Q: What surface does this 65-residue minibinder cover on its target, the transcription factor Pcc1 from Galdieria?

A: Mainly two helices and the loops that follow them. All structures and binding effects here are computed estimates, untested by experiment.

Q: The target sequence is: MESESSTWPCYEEHWVPFASPDLALVALKSIQADPELRPNQVKRILSVQDNSLHVQLYAKDERALRMALQSLQQMIYVVQTAITWFSTDYWKTAA

The binder starts as: SSERDRREASREGREIVRKLKRAGDDPEARRRVIEEARRLLEKWRRRGVPPAVVLLYEVLIELAQ

Each mutant is compared with the parent sequence, the best design so far. Take binder Val17 to Ile with Val59 to Ala. Val17, in helix 1, touches target Trp85 and Phe86; Val59, in helix 3, touches target Val79 and Ala82. Is this mutant expected to bind less well than the parent sequence?

A: Yes, much weaker binding is predicted. No reliable bound arrangement emerges, and this pair alone cannot separate the effects of the two edits.

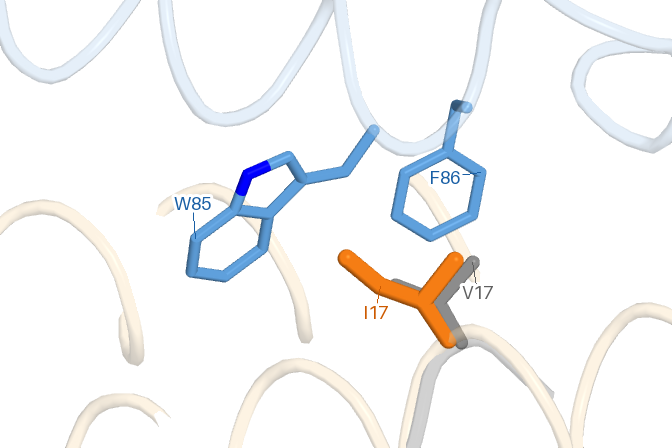
Binder Val17 to Ile overlaid on the parent pose by target Trp85 and Phe86, with the old side chain gray, the new orange and target residues blue. Dashes in these pictures mark polar contacts in a single prediction; a bond that most other predictions lack is treated as absent in the text.

Q: Binder Leu63, in helix 3, nestles among target Val26, Ala82, Ile83 and Phe86. How does Leu63 to Asp affect predicted affinity?

A: Predicted affinity falls sharply. The mutant cannot be placed with confidence, probably because burying a charge among nonpolar side chains is costly.

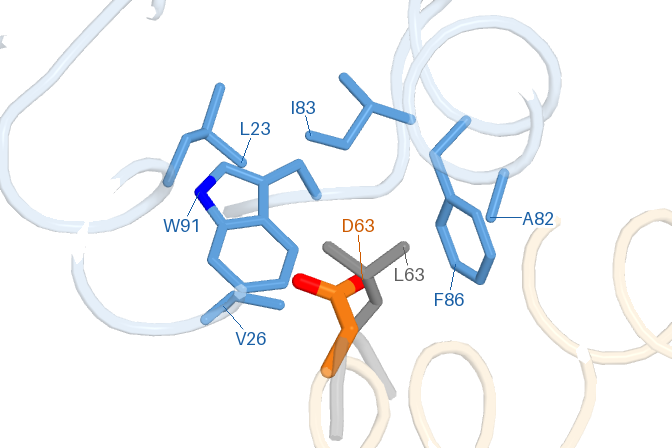
Binder Leu63 to Asp overlaid on the parent pose, near target Val26, Ile83 and Phe86.

Q: How would you characterise Leu63 to Asn combined with Arg14 to Leu, where the binder's arginine rests on target Trp85?

A: Predicted binding is severely impaired, with no dependable pose. Neutral asparagine may still be too polar for the pocket, though either edit could contribute.

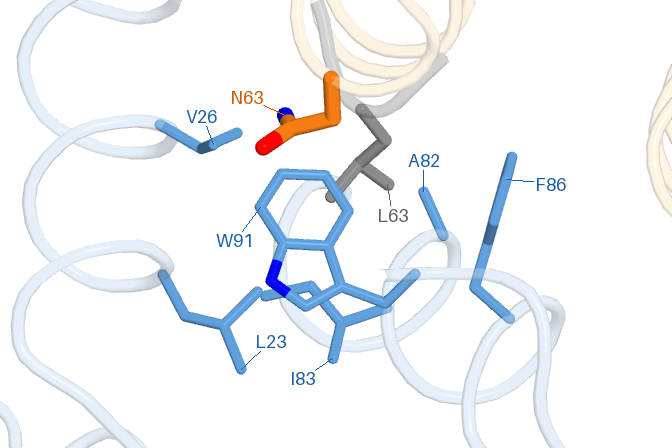
Binder Leu63 to Asn overlaid on the parent pose, near target Val26, Ala82 and Ile83.

Q: Binder Glu58, in helix 3, grazes target Ser30 and Ala33. Is Glu58 to Ala likely to reinforce the interaction?

A: No, it is predicted to stay about the same. Alanine just brushes target Ser30, suggesting that the glutamate adds little overall.

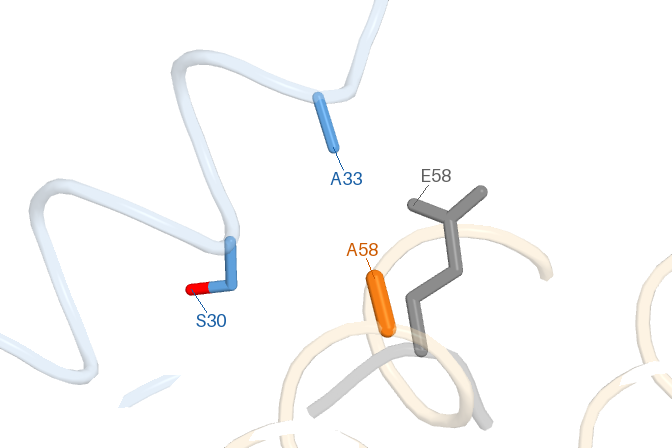
Binder Glu58 to Ala beside target Ser30 and Ala33.

Q: Binder Lys21, in helix 1, lies against target Tyr90. Does Lys21 to Leu help or hurt?

A: It hurts predicted binding and leaves the pose uncertain. This target loop may prefer a flexible side chain with a polar tip.

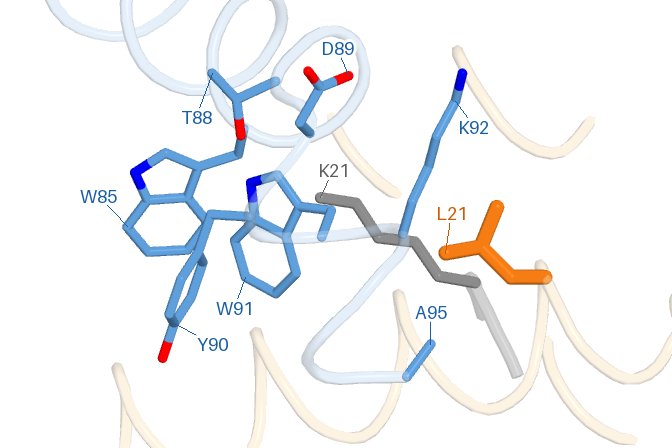
Binder Lys21 to Leu near target Thr88, Asp89 and Tyr90.

Q: Binder Ser10, in helix 1, only skims target Trp85. Is the Ser10 to Phe mutant expected to bind less well?

A: No, better binding is predicted. Phenylalanine settles against that tryptophan, plausibly covering ring surface that serine hardly reaches. Phe10 joins the parent sequence.

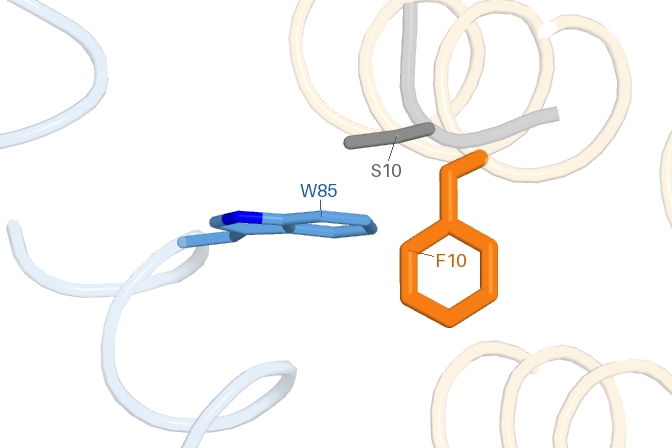
Binder Ser10 to Phe beside target Trp85.

Q: What does binder Val59 to Tyr do to modelled affinity, given the valine's seat on target Val79 and Ala82?

A: Computed affinity drops steeply, and no trustworthy pose results. Tyrosine is probably too large where the helices meet so closely.

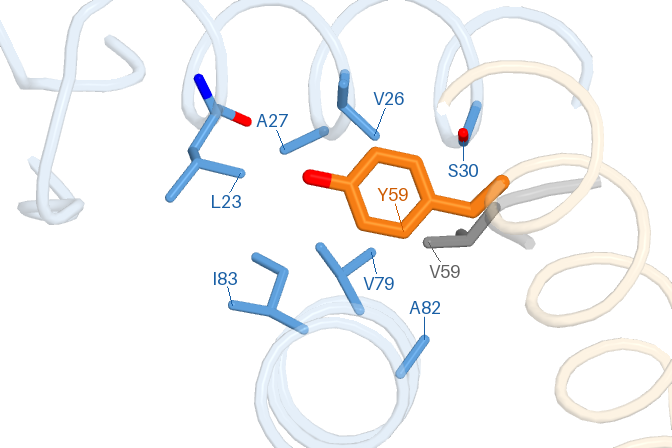
Binder Val59 to Tyr overlaid on the parent pose, near target Ser30, Val79 and Ala82.

Q: Binder Leu55, in helix 3, contacts target Ser30, Met75 and Val78. Characterise the outcome of Leu55 to Tyr.

A: Modelled binding is greatly impaired. Tyrosine keeps those partners, adds target Asp34 and Val79, and hydrogen-bonds to the backbone of target Ile31. But binder Val59 loses target Ala82, and binder Leu60 loses target Phe86. The ring may win its own contacts by displacing its neighbours.

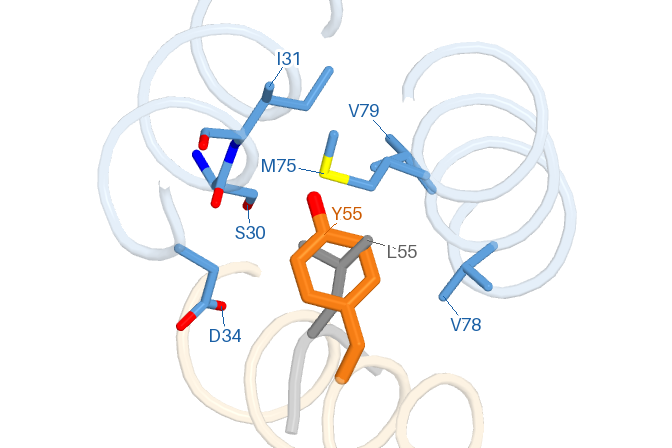
Binder Leu55 to Tyr among target Ile31, Asp34, Met75 and Val78.

Q: Binder Phe10 leans on target Trp85. Is Phe10 to Ala likely to reinforce the interaction?

A: No, it is expected to undermine it badly. Alanine makes no lasting contact, binder Leu56 loses target Val78, and binder Leu60 loses target Ala82 and Trp85. A longer side chain here may help seat helix 3 too.

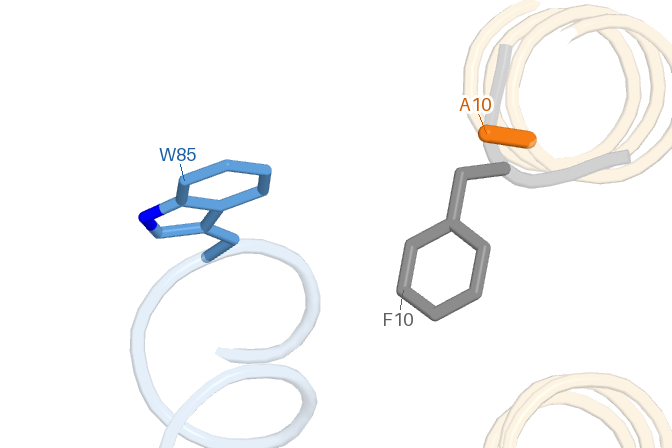
Binder Phe10 to Ala beside target Trp85.

Q: Binder Gly13 scarcely reaches target Trp85 from helix 1, while binder Leu55 sits on target Met75 and Val78. Does Gly13 to Lys with Leu55 to Trp help or hurt?

A: It hurts greatly in the prediction, which finds no convincing complex. Both edits add bulk, so either could crowd the interface.

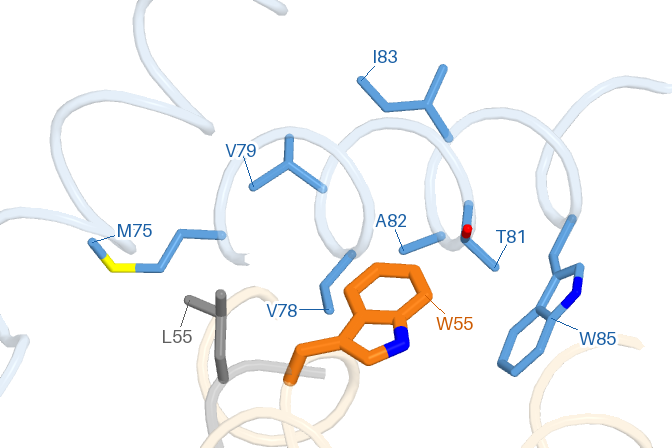
Binder Leu55 to Trp overlaid on the parent pose, near target Met75, Val78 and Val79.

Q: Binder Leu63 is held by target Val26, Ile83 and Phe86. Is the Leu63 to Arg mutant expected to bind less well?

A: Yes, far weaker binding is predicted, with no clear placement. With Asp and Arg both disfavoured, the pocket seems to need a nonpolar occupant.

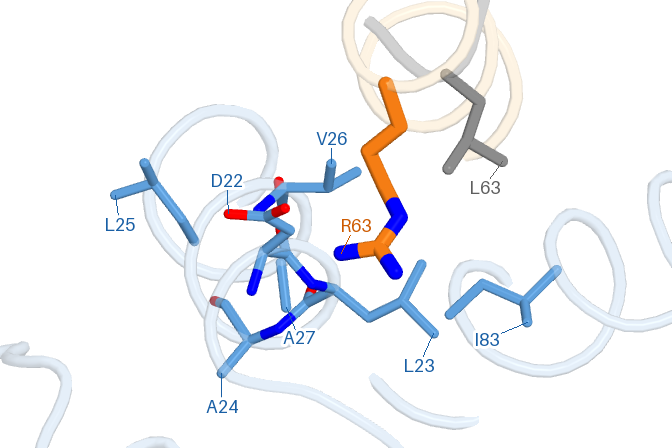
Binder Leu63 to Arg overlaid on the parent pose, near target Leu23, Val26 and Ile83.

Q: Binder Val17 now touches target Trp85, Phe86 and Trp91. Evaluate Val17 to Ile alone.

A: Predicted affinity decreases greatly. Isoleucine keeps target Trp85 and Phe86 but not Trp91, and binder Leu60 loses target Ala82, Trp85 and Phe86. One extra carbon may be enough to wedge the surfaces apart.

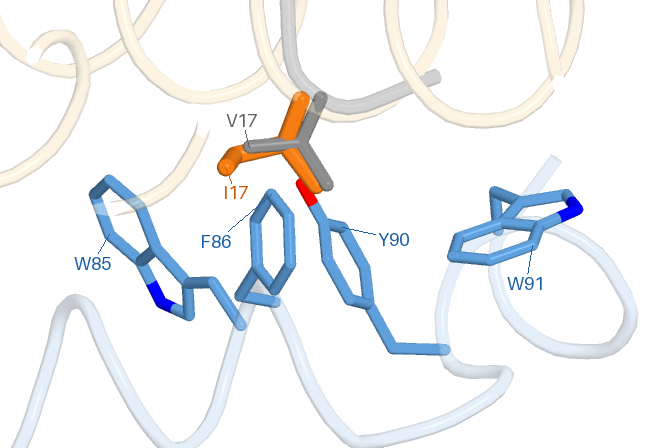
Binder Val17 to Ile among target Trp85, Phe86 and Trp91.

Q: Binder Gly13 lies at the edge of target Trp85, and binder Lys21 now meets target Trp91. How would you characterise Gly13 to Asp with Lys21 to Gln?

A: Computed binding is heavily impaired. The pose is too uncertain for contacts to explain why, and neither edit can be singled out.

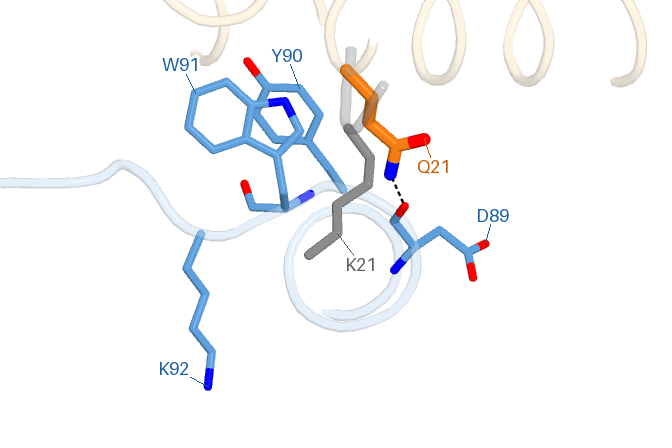
Binder Lys21 to Gln near target Tyr90 and Trp91.

Q: Binder Leu60, in helix 3, fits against target Ala82, Trp85 and Phe86. Is Leu60 to Phe likely to reinforce the interaction?

A: No, it is predicted to weaken it. Phenylalanine loses target Phe86, while binder Val17, Lys21 and Leu63 lose target Trp85, Trp91 and Ala82, respectively. The ring seems too bulky for this spot.

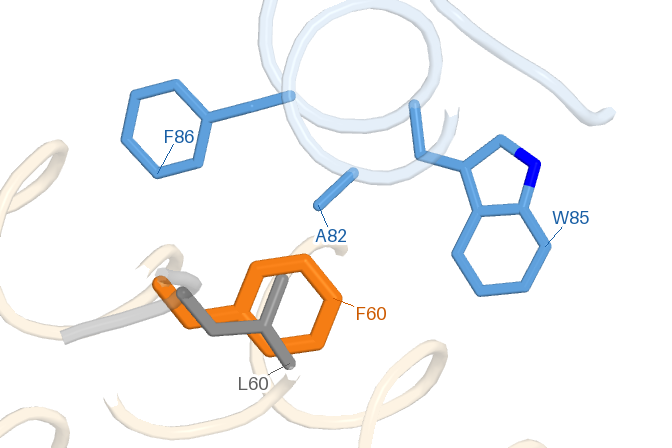
Binder Leu60 to Phe beside target Ala82, Trp85 and Phe86.

Q: At that same leucine, does Leu60 to Ile help or hurt when paired with Tyr57 to Phe? Binder Tyr57, also in helix 3, has no consistent target partner.

A: The pair helps predicted binding, and both edits enter the parent sequence. Ile60 touches target Trp85 and Phe86, while Phe57 still lacks a partner. Isoleucine may fit better, or Phe57 may act through the binder's fold; the contacts do not settle it.

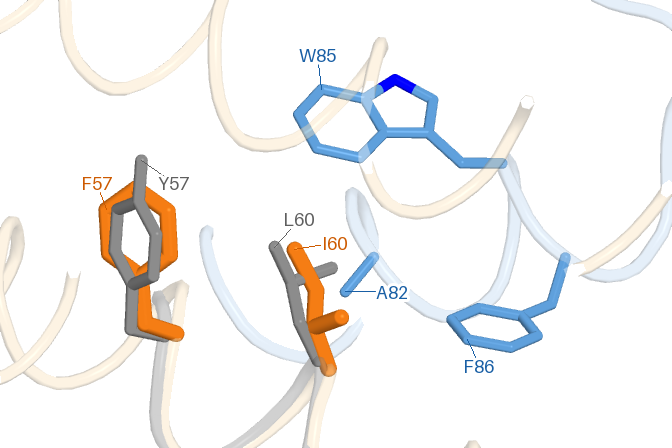
Binder Leu60 to Ile and Tyr57 to Phe, with target Ala82, Trp85 and Phe86.

Q: Binder Glu58 now sits near target Asp34, another negative charge, and binder Gly13 still grazes target Trp85. Is a mutant with Gly13 to Asn and Glu58 to Leu expected to bind less well?

A: Yes, much weaker binding is predicted. Asn13 meets target Trp85, Leu58 meets target Ala33 and Asp34, and binder Leu55 gains target Val79. Yet binder Leu56 and Ile60 lose target Trp85, and binder Leu63 loses target Ala82. Asparagine may intrude around the tryptophan, though neither edit is isolated.

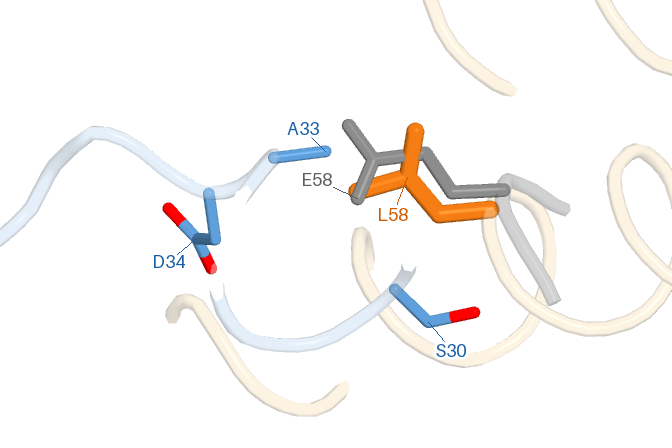
Binder Glu58 to Leu beside target Ser30, Ala33 and Asp34.

Q: How does computed affinity respond to binder Glu58 to His, replacing that acid near target Asp34?

A: Predicted affinity increases, and His58 is carried forward. It rests on target Ser30 and Ala33 and hydrogen-bonds to target Asp34. Since alanine changes little in an earlier parent sequence, these contacts probably matter beyond simply removing the repulsion.

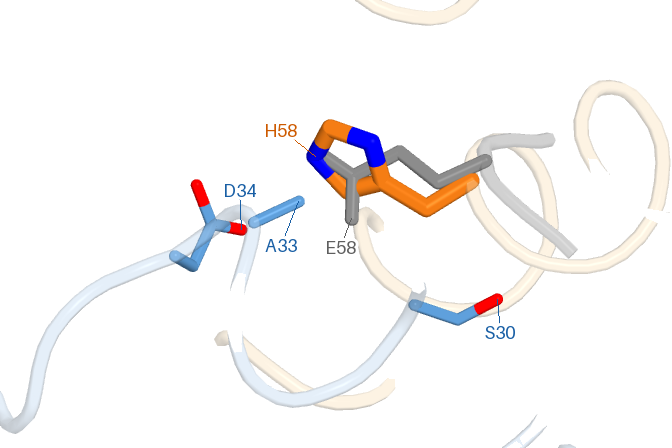
Binder Glu58 to His beside target Ser30, Ala33 and Asp34.

Q: In binder helix 1, Phe10 covers target Trp85, while Arg22 has no regular target contact. Characterise Phe10 to Gln with Arg22 to Glu.

A: Modelled binding is essentially unchanged, so the parent sequence stays. Glutamine also lies against target Trp85, hinting that reach matters more than aromaticity, although the second edit clouds the comparison.

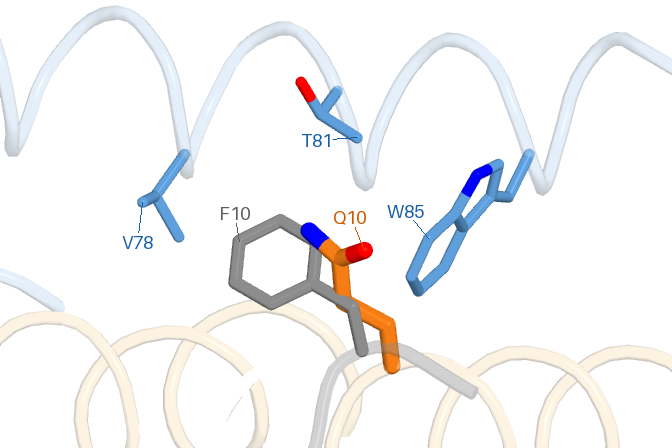
Binder Phe10 to Gln near target Val78, Thr81 and Trp85.

Q: Which design is best overall?

A: The one carrying Ser10 to Phe, Tyr57 to Phe, Glu58 to His and Leu60 to Ile. It is predicted to bind far better than the start, with a confidently modelled interface.

Its sequence is: SSERDRREAFREGREIVRKLKRAGDDPEARRRVIEEARRLLEKWRRRGVPPAVVLLFHVIIELAQ

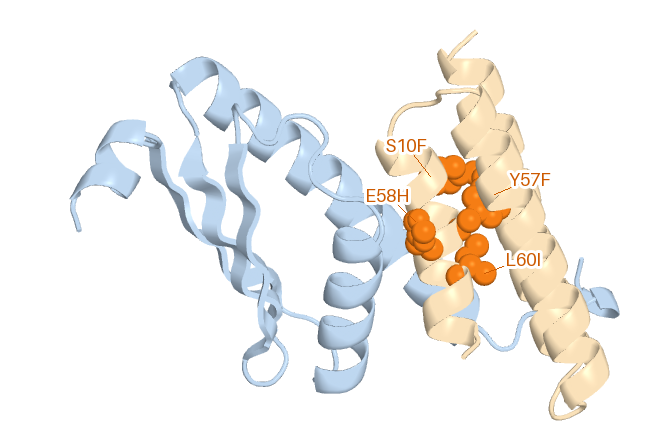
The final complex, with the target pale blue, the binder pale orange and changed side chains as orange spheres.

Q: What does this target want from a binder?

A: The predictions favor a closely fitted aliphatic face on binder helix 3: Leu55, Leu56, Val59, Ile60 and Leu63. It covers the target's nonpolar patch around Val26, Val78, Ala82 and Phe86. From helix 1, binder Arg14, Val17, Leu20 and a long side chain at position 10 surround target Trp85 and Phe86.

At the rim they favor polar partners. Binder His58 hydrogen-bonds to target Asp34, binder Arg45 and Glu62 form salt bridges with target Asp34 and Lys29, respectively, and binder Lys21 hydrogen-bonds to the target backbone at Trp85 and Thr88.

On the binder, they disfavor charge at 63, aromatic rings at 55, 59 and 60, isoleucine at 17, leucine at 21 and alanine at 10. Keeping Gly13 looks prudent, though its replacements appear only in paired edits. Added contacts tend to improve predicted binding only when the neighbouring packing survives.